The starting design is a helical minibinder of 90 residues, and it has no settled way of sitting on its target, a DUF4258 domain-containing protein. All the structures and binding effects described here are computed, and none has been measured.

The target sequence is: MNISWIRKKILSGDYLWSMHADVERRNDNLEIADVEKALTKGKILETYPEDPRGKSSLVYGYSKNQAIHIVCGKNKQDKLVIITVYKPTLPKWKNTTERNKK

The starting binder is: MKEITAEELVEKLKNGDKEALNLLKEWAKEMLKIMDPEYRKKAEAILKEYLKELEKFIDGKEEKLPPSKLKAIVKVFYGMYIYLKEKRSQ

In silico complex, binder last:
Amino acid sequence: MNISWIRKKILSGDYLWSMHADVERRNDNLEIADVEKALTKGKILETYPEDPRGKSSLVYGYSKNQAIHIVCGKNKQDKLVIITVYKPTLPKWKNTTERNKK
Amino acid sequence: MKEITAEELVEKLKNGDKEALNLLKEWAKEMLKIMDPEYRKKAEAILKEYLKELEKFIDGKEEKLPPSKLKAIVKVFYGMYIYLKEKRSQ
């Protein structure tokens, strides 16, 4: 899974929302279009090859000057799955791309 | 067994197919049973809101449901269907 594959899936509409991600998106007052924009112009910050649900990636992007983090996976039908969505904030994130230690 | 696609669900709902709406209701019910309790109350509220919007749309009472919103709502429900199907095949 690379950023080109993710961008292709978003642009073609070949992706799904987890219910968890939809709940989180709403909690942060993010529109679906905000997440799609962040994914189409974003980049991968981290990868999680040991995820028991399958390989996943953390994507960082922007919509309307808001930094957005999206954890993306892939299902058995080769569709992108939006697993979680959030705004990177303190204390977990020092800035939009760097984690705080401990 | 023939699998319905997300695109087929969108078309069925556009055509007022109440059985398609019933499928979405069934998937939501099954998903809420196995969902993490931390998220269950919020998820239930969101799913009820989506189902109400879809019902008004199918009944012709709400014609201003944009196609992009209809597709987005269907992607949430279809994601639940795929998740439930993958859990059963384990």

Each mutant is made from, and compared with, the best design so far, called the template. The starting binder is the first template.

K75V+V76R+E86Y is predicted to diminish binding. All three changes lie in the binder's fourth helix, where they shift a positive charge along by one position and replace an acid with an aromatic ring. Neither design has a reliable placement, so no contact can explain the loss.

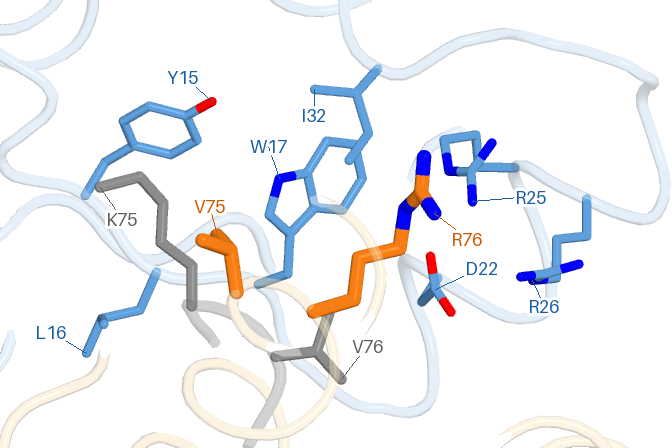
Binder changes V76R and K75V, with old side chains gray, new ones orange, and target residues including Y15, W17, D22 and I32 blue. Dashes in these pictures mark polar contacts in a single prediction; the discussion ignores those that don't recur across predictions.

K75R+I82V is also predicted to diminish binding. These are conservative changes in helix 4, one keeping a positive charge and the other shortening a branched hydrophobic side chain by a carbon. The binder's position remains uncertain, as does the cause of the decline.

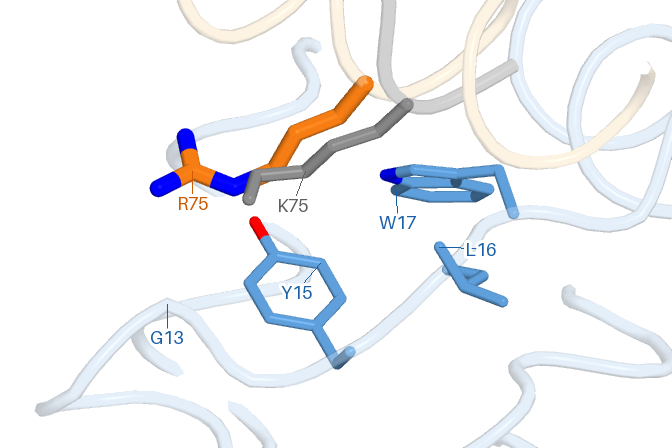
Binder change K75R with target G13, Y15, L16 and W17.

For K42N+V76L+G79Y, the prediction is again diminished binding. Helix 3 loses a charge, while helix 4 gains bulk, most of it where tyrosine replaces glycine. The added surface produces no defined interface from which to read a reason.

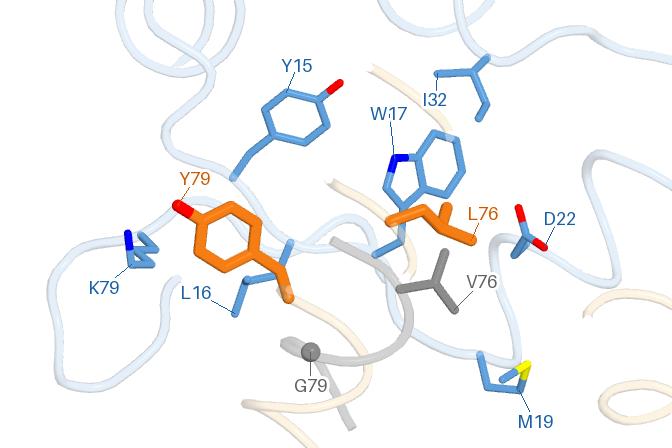
Binder changes V76L and G79Y with target residues including L16, W17 and M19.

A43M+E49F+M80A is likewise expected to diminish binding. It places two large hydrophobic groups on helix 3 and removes one from helix 4. The complex is still too uncertain to interpret, and the starting design remains the template.

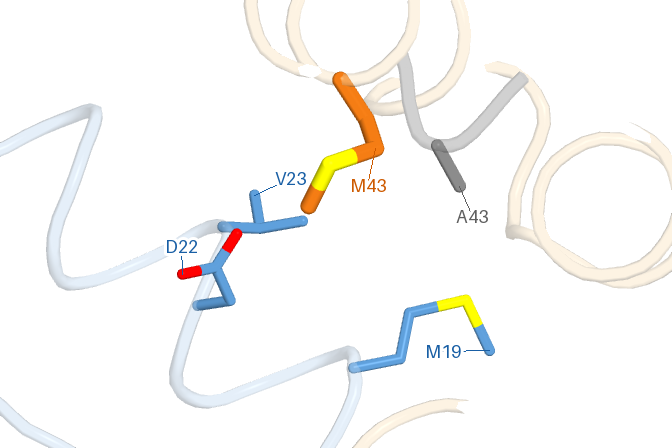
Binder change A43M with target M19, D22 and V23.

L47I+A72M+I82V is predicted to boost binding greatly, and the binder now takes up a definite position. On helix 3, I47 rests against target M19. On helix 4, M72 meets target I32, and V82 lies against target L16 and N75. Methionine offers a long, flexible, nonpolar chain that may reach a surface alanine cannot, but the three changes arrive together and none can take the credit alone. This mutant becomes the template.

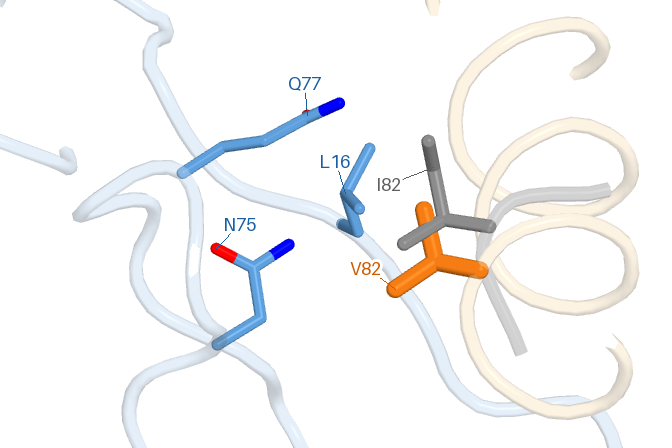
Binder change I82V with target L16, N75 and Q77.

K42M+K75E+S89A is predicted to diminish binding sharply, and the defined placement disappears. In the template, K42 on helix 3 lies against target V23 and hydrogen-bonds to target N27. Binder K75 hydrogen-bonds to the backbone of target G13, leans on target Y15 and shares a main-chain hydrogen bond with target W17, whereas S89, late in helix 4, only grazes target K76. Methionine lacks lysine's hydrogen-bond donor, and glutamate is a poor partner for backbone carbonyls, so either lysine replacement could be costly.

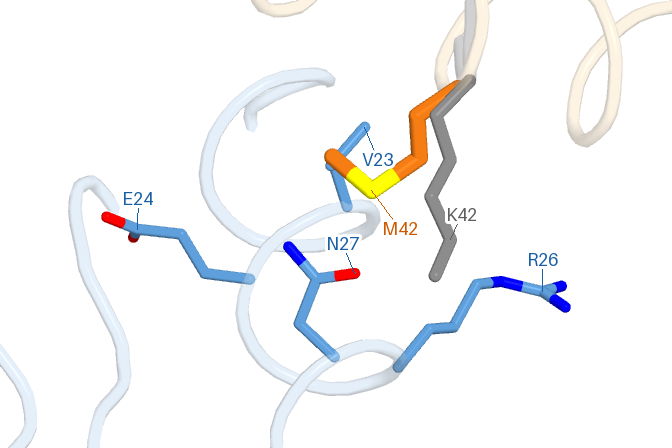
Binder change K42M, overlaid on the template's pose, with target V23, E24, R26 and N27.

With E44D+K75F, computed binding is again greatly diminished. Position 44 on helix 3 makes no lasting target contact with either acid, which directs suspicion to position 75. The phenylalanine settles against target L16, but its ring cannot replace lysine's hydrogen bond to target G13. Elsewhere, binder V82 loses target L16 while binder Y50 gains target R26. Nonpolar contact alone seems a poor substitute for what the lysine supplies.

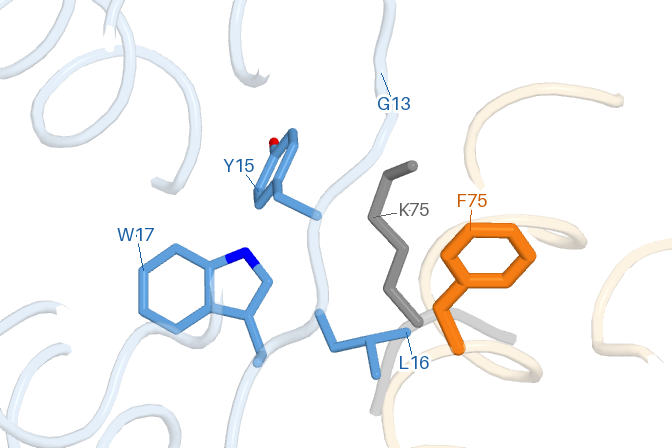
Binder change K75F with target G13, Y15, L16 and W17.

P37E+G79L is predicted to boost binding. Position 37 on helix 3 has no steady partner on the target before or after. Binder G79 merely brushes target L16 and W17, whereas L79 fits against target L16, S18 and V81. Leucine is thus the likelier contributor, plausibly filling space over a largely nonpolar patch while favoring a helix more than glycine does.

The surrounding interface adjusts as well. Binder Y50 gains contact with target M19, binder M72 reaches target D22, and binder K75 adds a hydrogen bond to the backbone of target Y15. Meanwhile binder M35 lets go of target M19, and binder Y39 of target H20 and V23. Both changes enter the template.

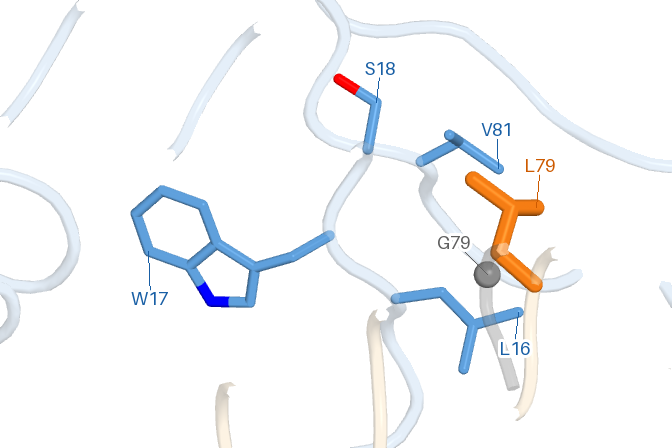
Binder change G79L with target L16, W17, S18 and V81.

K75R+K85E leaves predicted binding essentially unchanged. Arginine reproduces lysine's hydrogen bonds to the target backbone at G13 and Y15, along with its contacts with target Y15, L16 and W17, as suits another long, positive donor. Farther along helix 4, position 85 gives up a faint contact with target Q77, while binder K69 picks up target I32. The template is kept.

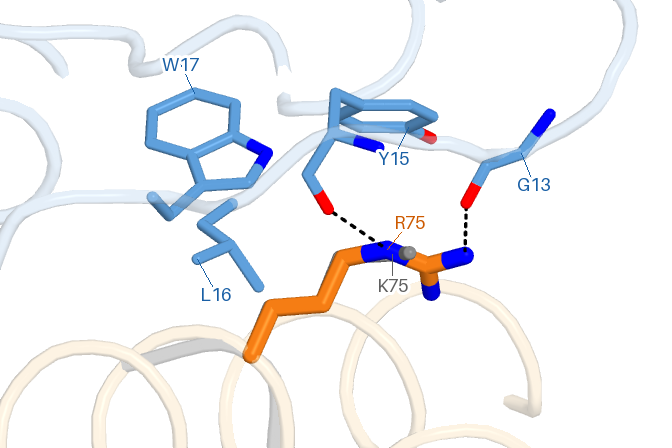
Binder change K75R with target G13, Y15, L16 and W17.

M35W+I46F+M72I is expected to diminish binding severely, leaving no dependable pose. In the template, loop residue M35 has no steady target contact, I46 on helix 3 covers target M19 and V23, and M72 spans target W17, D22 and I32. The replacements are all hydrophobic, so shape may be the difficulty: the rings could crowd their surroundings, and isoleucine lacks methionine's reach.

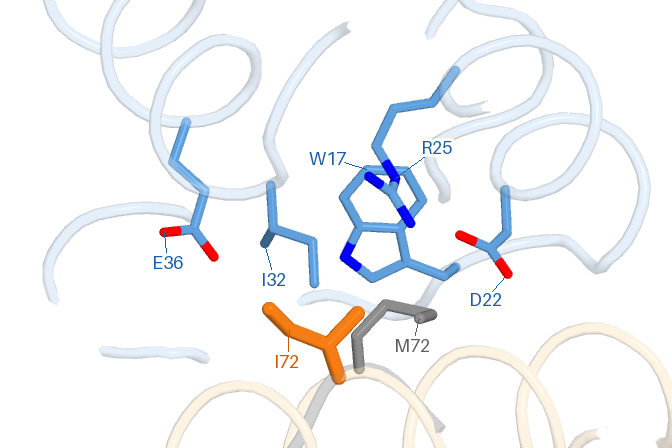
Binder change M72I, overlaid on the template's pose, with target residues including W17, D22 and I32.

D59E+K75R makes no appreciable difference to predicted binding. Position 59 on helix 3 engages the target in neither form, and arginine again preserves lysine's hydrogen bonds and packing. Binder A43 and I47 close on target M19, and binder K69 on target I32, without evident benefit. Neither change is carried forward.

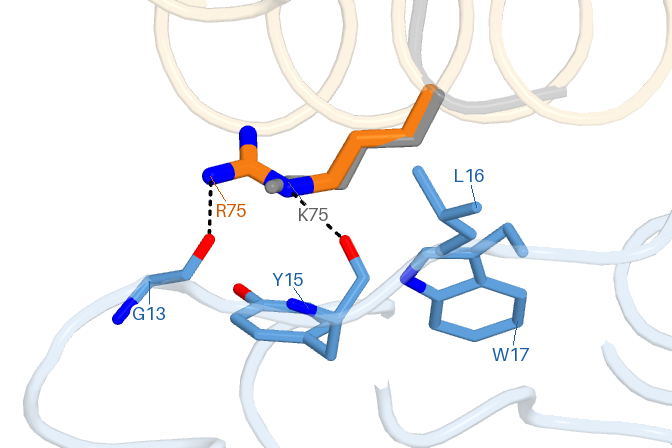
Binder change K75R with target G13, Y15, L16 and W17.

S68G+K75N is predicted to diminish binding greatly, and the binder can no longer be placed reliably. Binder S68 only skims target I32, although glycine there may loosen helix 4. Asparagine can donate hydrogen bonds, but it is neutral and probably too short to both lie along target Y15, L16 and W17 and reach the backbone as lysine does.

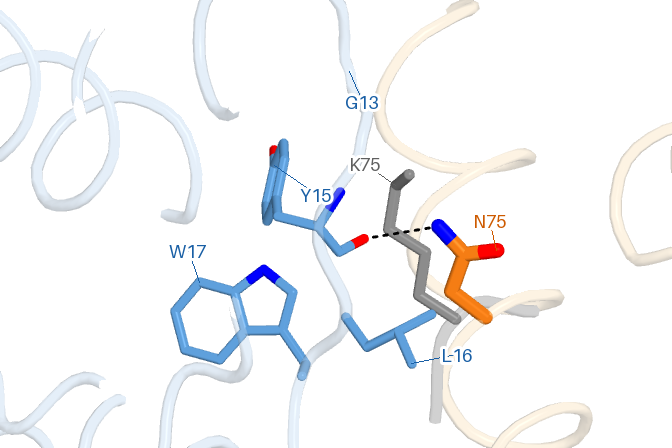
Binder change K75N with target G13, Y15, L16 and W17.

Modelled binding is also much diminished by I47Y+E86D, with no settled complex remaining. The template's I47 lightly touches target M19, and its E86 rests against target K76. Tyrosine may be too bulky for the first site, and aspartate may shorten the reach at the second, but the two effects cannot be separated.

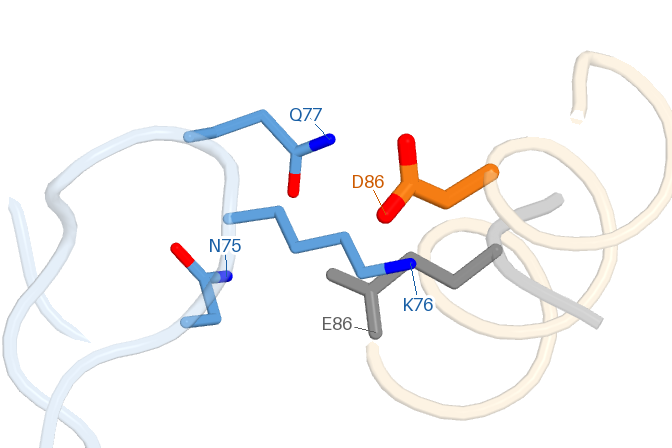
Binder change E86D with target N75, K76 and Q77.

M72D+K75A is predicted to diminish binding steeply, and the pose is lost. Aspartate puts a short, charged group where methionine lay against target W17 and I32, close to the like charge of target D22. Alanine removes both the long chain and the donor tip at position 75. Either could undermine this stretch of helix 4.

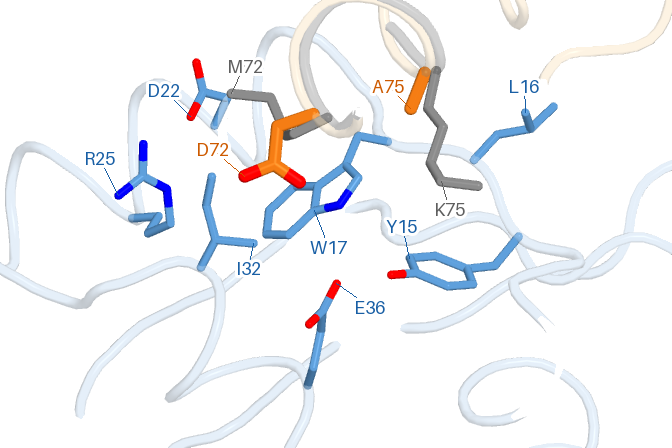
Binder changes K75A and M72D, overlaid on the template's pose, with target residues including Y15, W17, D22 and I32.

A6I+K75R is predicted to boost binding. On helix 1, where alanine had no steady contact, I6 just reaches target G13, Y15 and L16. Binder R75 keeps the backbone hydrogen bonds and now also presses against target G13. Binder I47 firms up on target M19 and binder K69 meets target I32, though both contacts also appeared with D59E+K75R. Since arginine brought no gain with its earlier partners, I6 or the pairing may be responsible, but such light contacts explain the gain only partly. Both changes join the template.

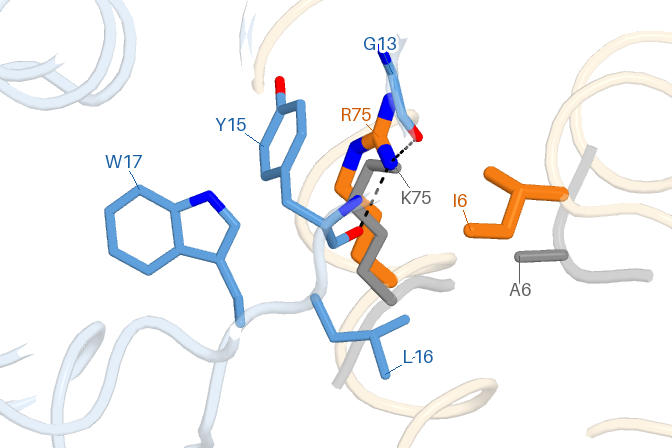
Binder changes K75R and A6I with target G13, Y15, L16 and W17.

For M72D+R75F, the prediction is greatly diminished binding, with no trustworthy placement. The mutant gives up methionine's fit against target W17, D22 and I32, together with arginine's hydrogen bonds to target G13 and Y15. The chemistry appears mismatched at both sites, with an acid facing a nonpolar and acidic patch and a plain ring facing polar backbone.

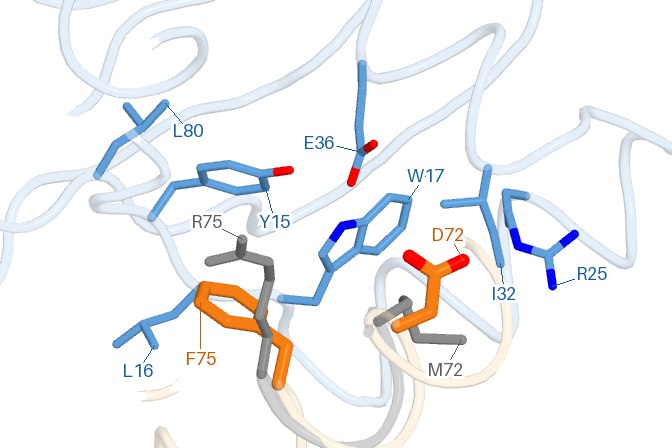
Binder changes R75F and M72D, overlaid on the template's pose, with target residues including Y15, L16, W17 and I32.

E49W+R75W is expected to diminish binding heavily, and it too leaves the binder's position unresolved. In the template, E49 on helix 3 forms a salt bridge with target R26, which a neutral tryptophan cannot maintain. At position 75, the rigid indole probably cannot present its lone donor to the target backbone as a flexible arginine can.

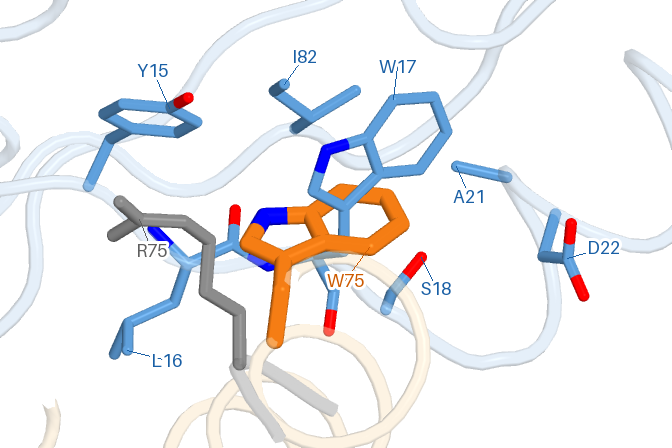
Binder change R75W, overlaid on the template's pose, with target residues including Y15, L16, W17 and S18.

I6Y+I47Y is predicted to diminish binding greatly, this time with the binder in a different pose. Binder Y6 retains none of isoleucine's light contacts. Binder Y47 leaves target M19, instead hydrogen-bonding to the backbone of target L11 and lying against target S12. These new contacts may simply reflect displacement, with the larger rings fitting poorly in the original arrangement.

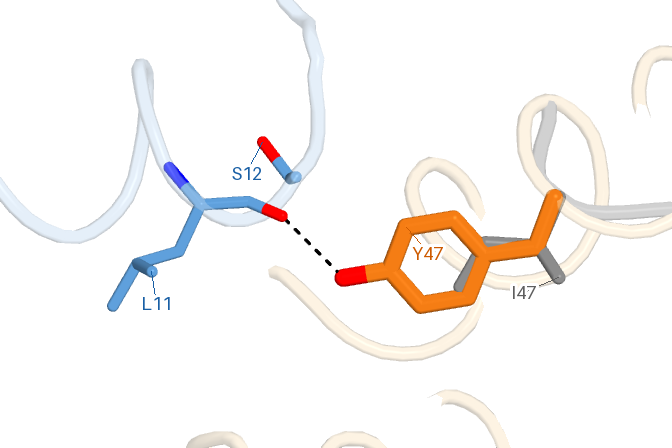
Binder change I47Y, with the template overlaid on the new pose, and target L11 and S12.

E49Y+R75V strongly diminishes computed binding, and no clear pose survives. Tyrosine removes the charge that paired with target R26, while valine is short and has no side-chain donor for target G13 or Y15. Both losses are plausible causes, and the template stands.

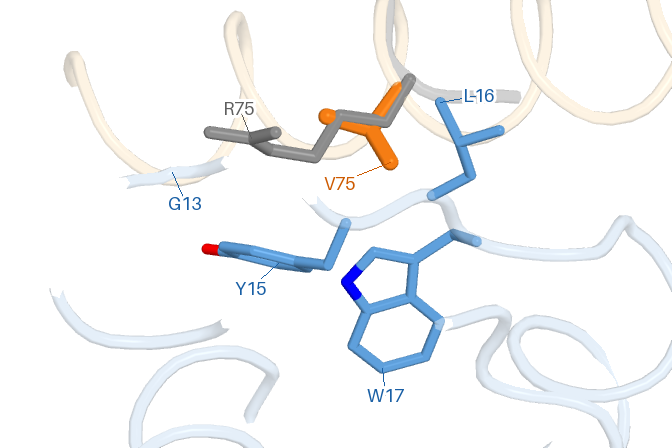
Binder change R75V, overlaid on the template's pose, with target G13, Y15, L16 and W17.

The best design overall is therefore the starting binder with A6I+P37E+L47I+A72M+K75R+G79L+I82V. It has a confidently modelled interface and is predicted to bind far better than the start.

Its sequence is: MKEITIEELVEKLKNGDKEALNLLKEWAKEMLKIMDEEYRKKAEAIIKEYLKELEKFIDGKEEKLPPSKLKMIVRVFYLMYVYLKEKRSQ

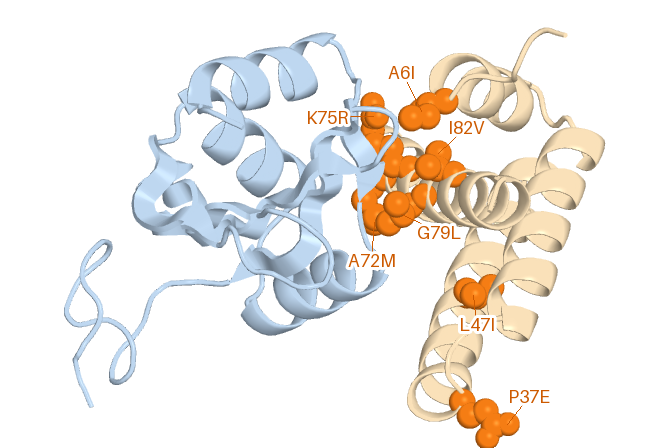
The whole final complex, with the target pale blue, the binder pale orange, and side chains that differ from the start as orange spheres.

Against this target, the predictions favor two helices that combine a fitted nonpolar surface with a few well-placed polar groups. On helix 3, binder I46, I47 and Y50 gather around target M19, joined from helix 4 by V76 and M80. Beside this cluster, binder Y50 hydrogen-bonds to target D22 and binder E49 pairs with target R26. Helix 4 does best with a flexible methionine at 72, against target W17, D22 and I32, and a leucine at 79, against target L16, S18 and V81. Binder K69, Y78, V82 and E86 extend the contact to target I32, L16, Q77 and K76, respectively, and an isoleucine at binder position 6 may help at the rim.

The most consistent preference is at binder position 75, for a long, positive donor, lysine or arginine, that can lie along the target's Y15 to W17 strand and hydrogen-bond to its backbone at G13 and Y15. The predictions disfavor short, acidic or aromatic side chains there. They also disfavor designs with aspartate or isoleucine at binder position 72, or with aromatic rings at 46, 47 or 49, although each of these preferences is inferred from changes made in combination.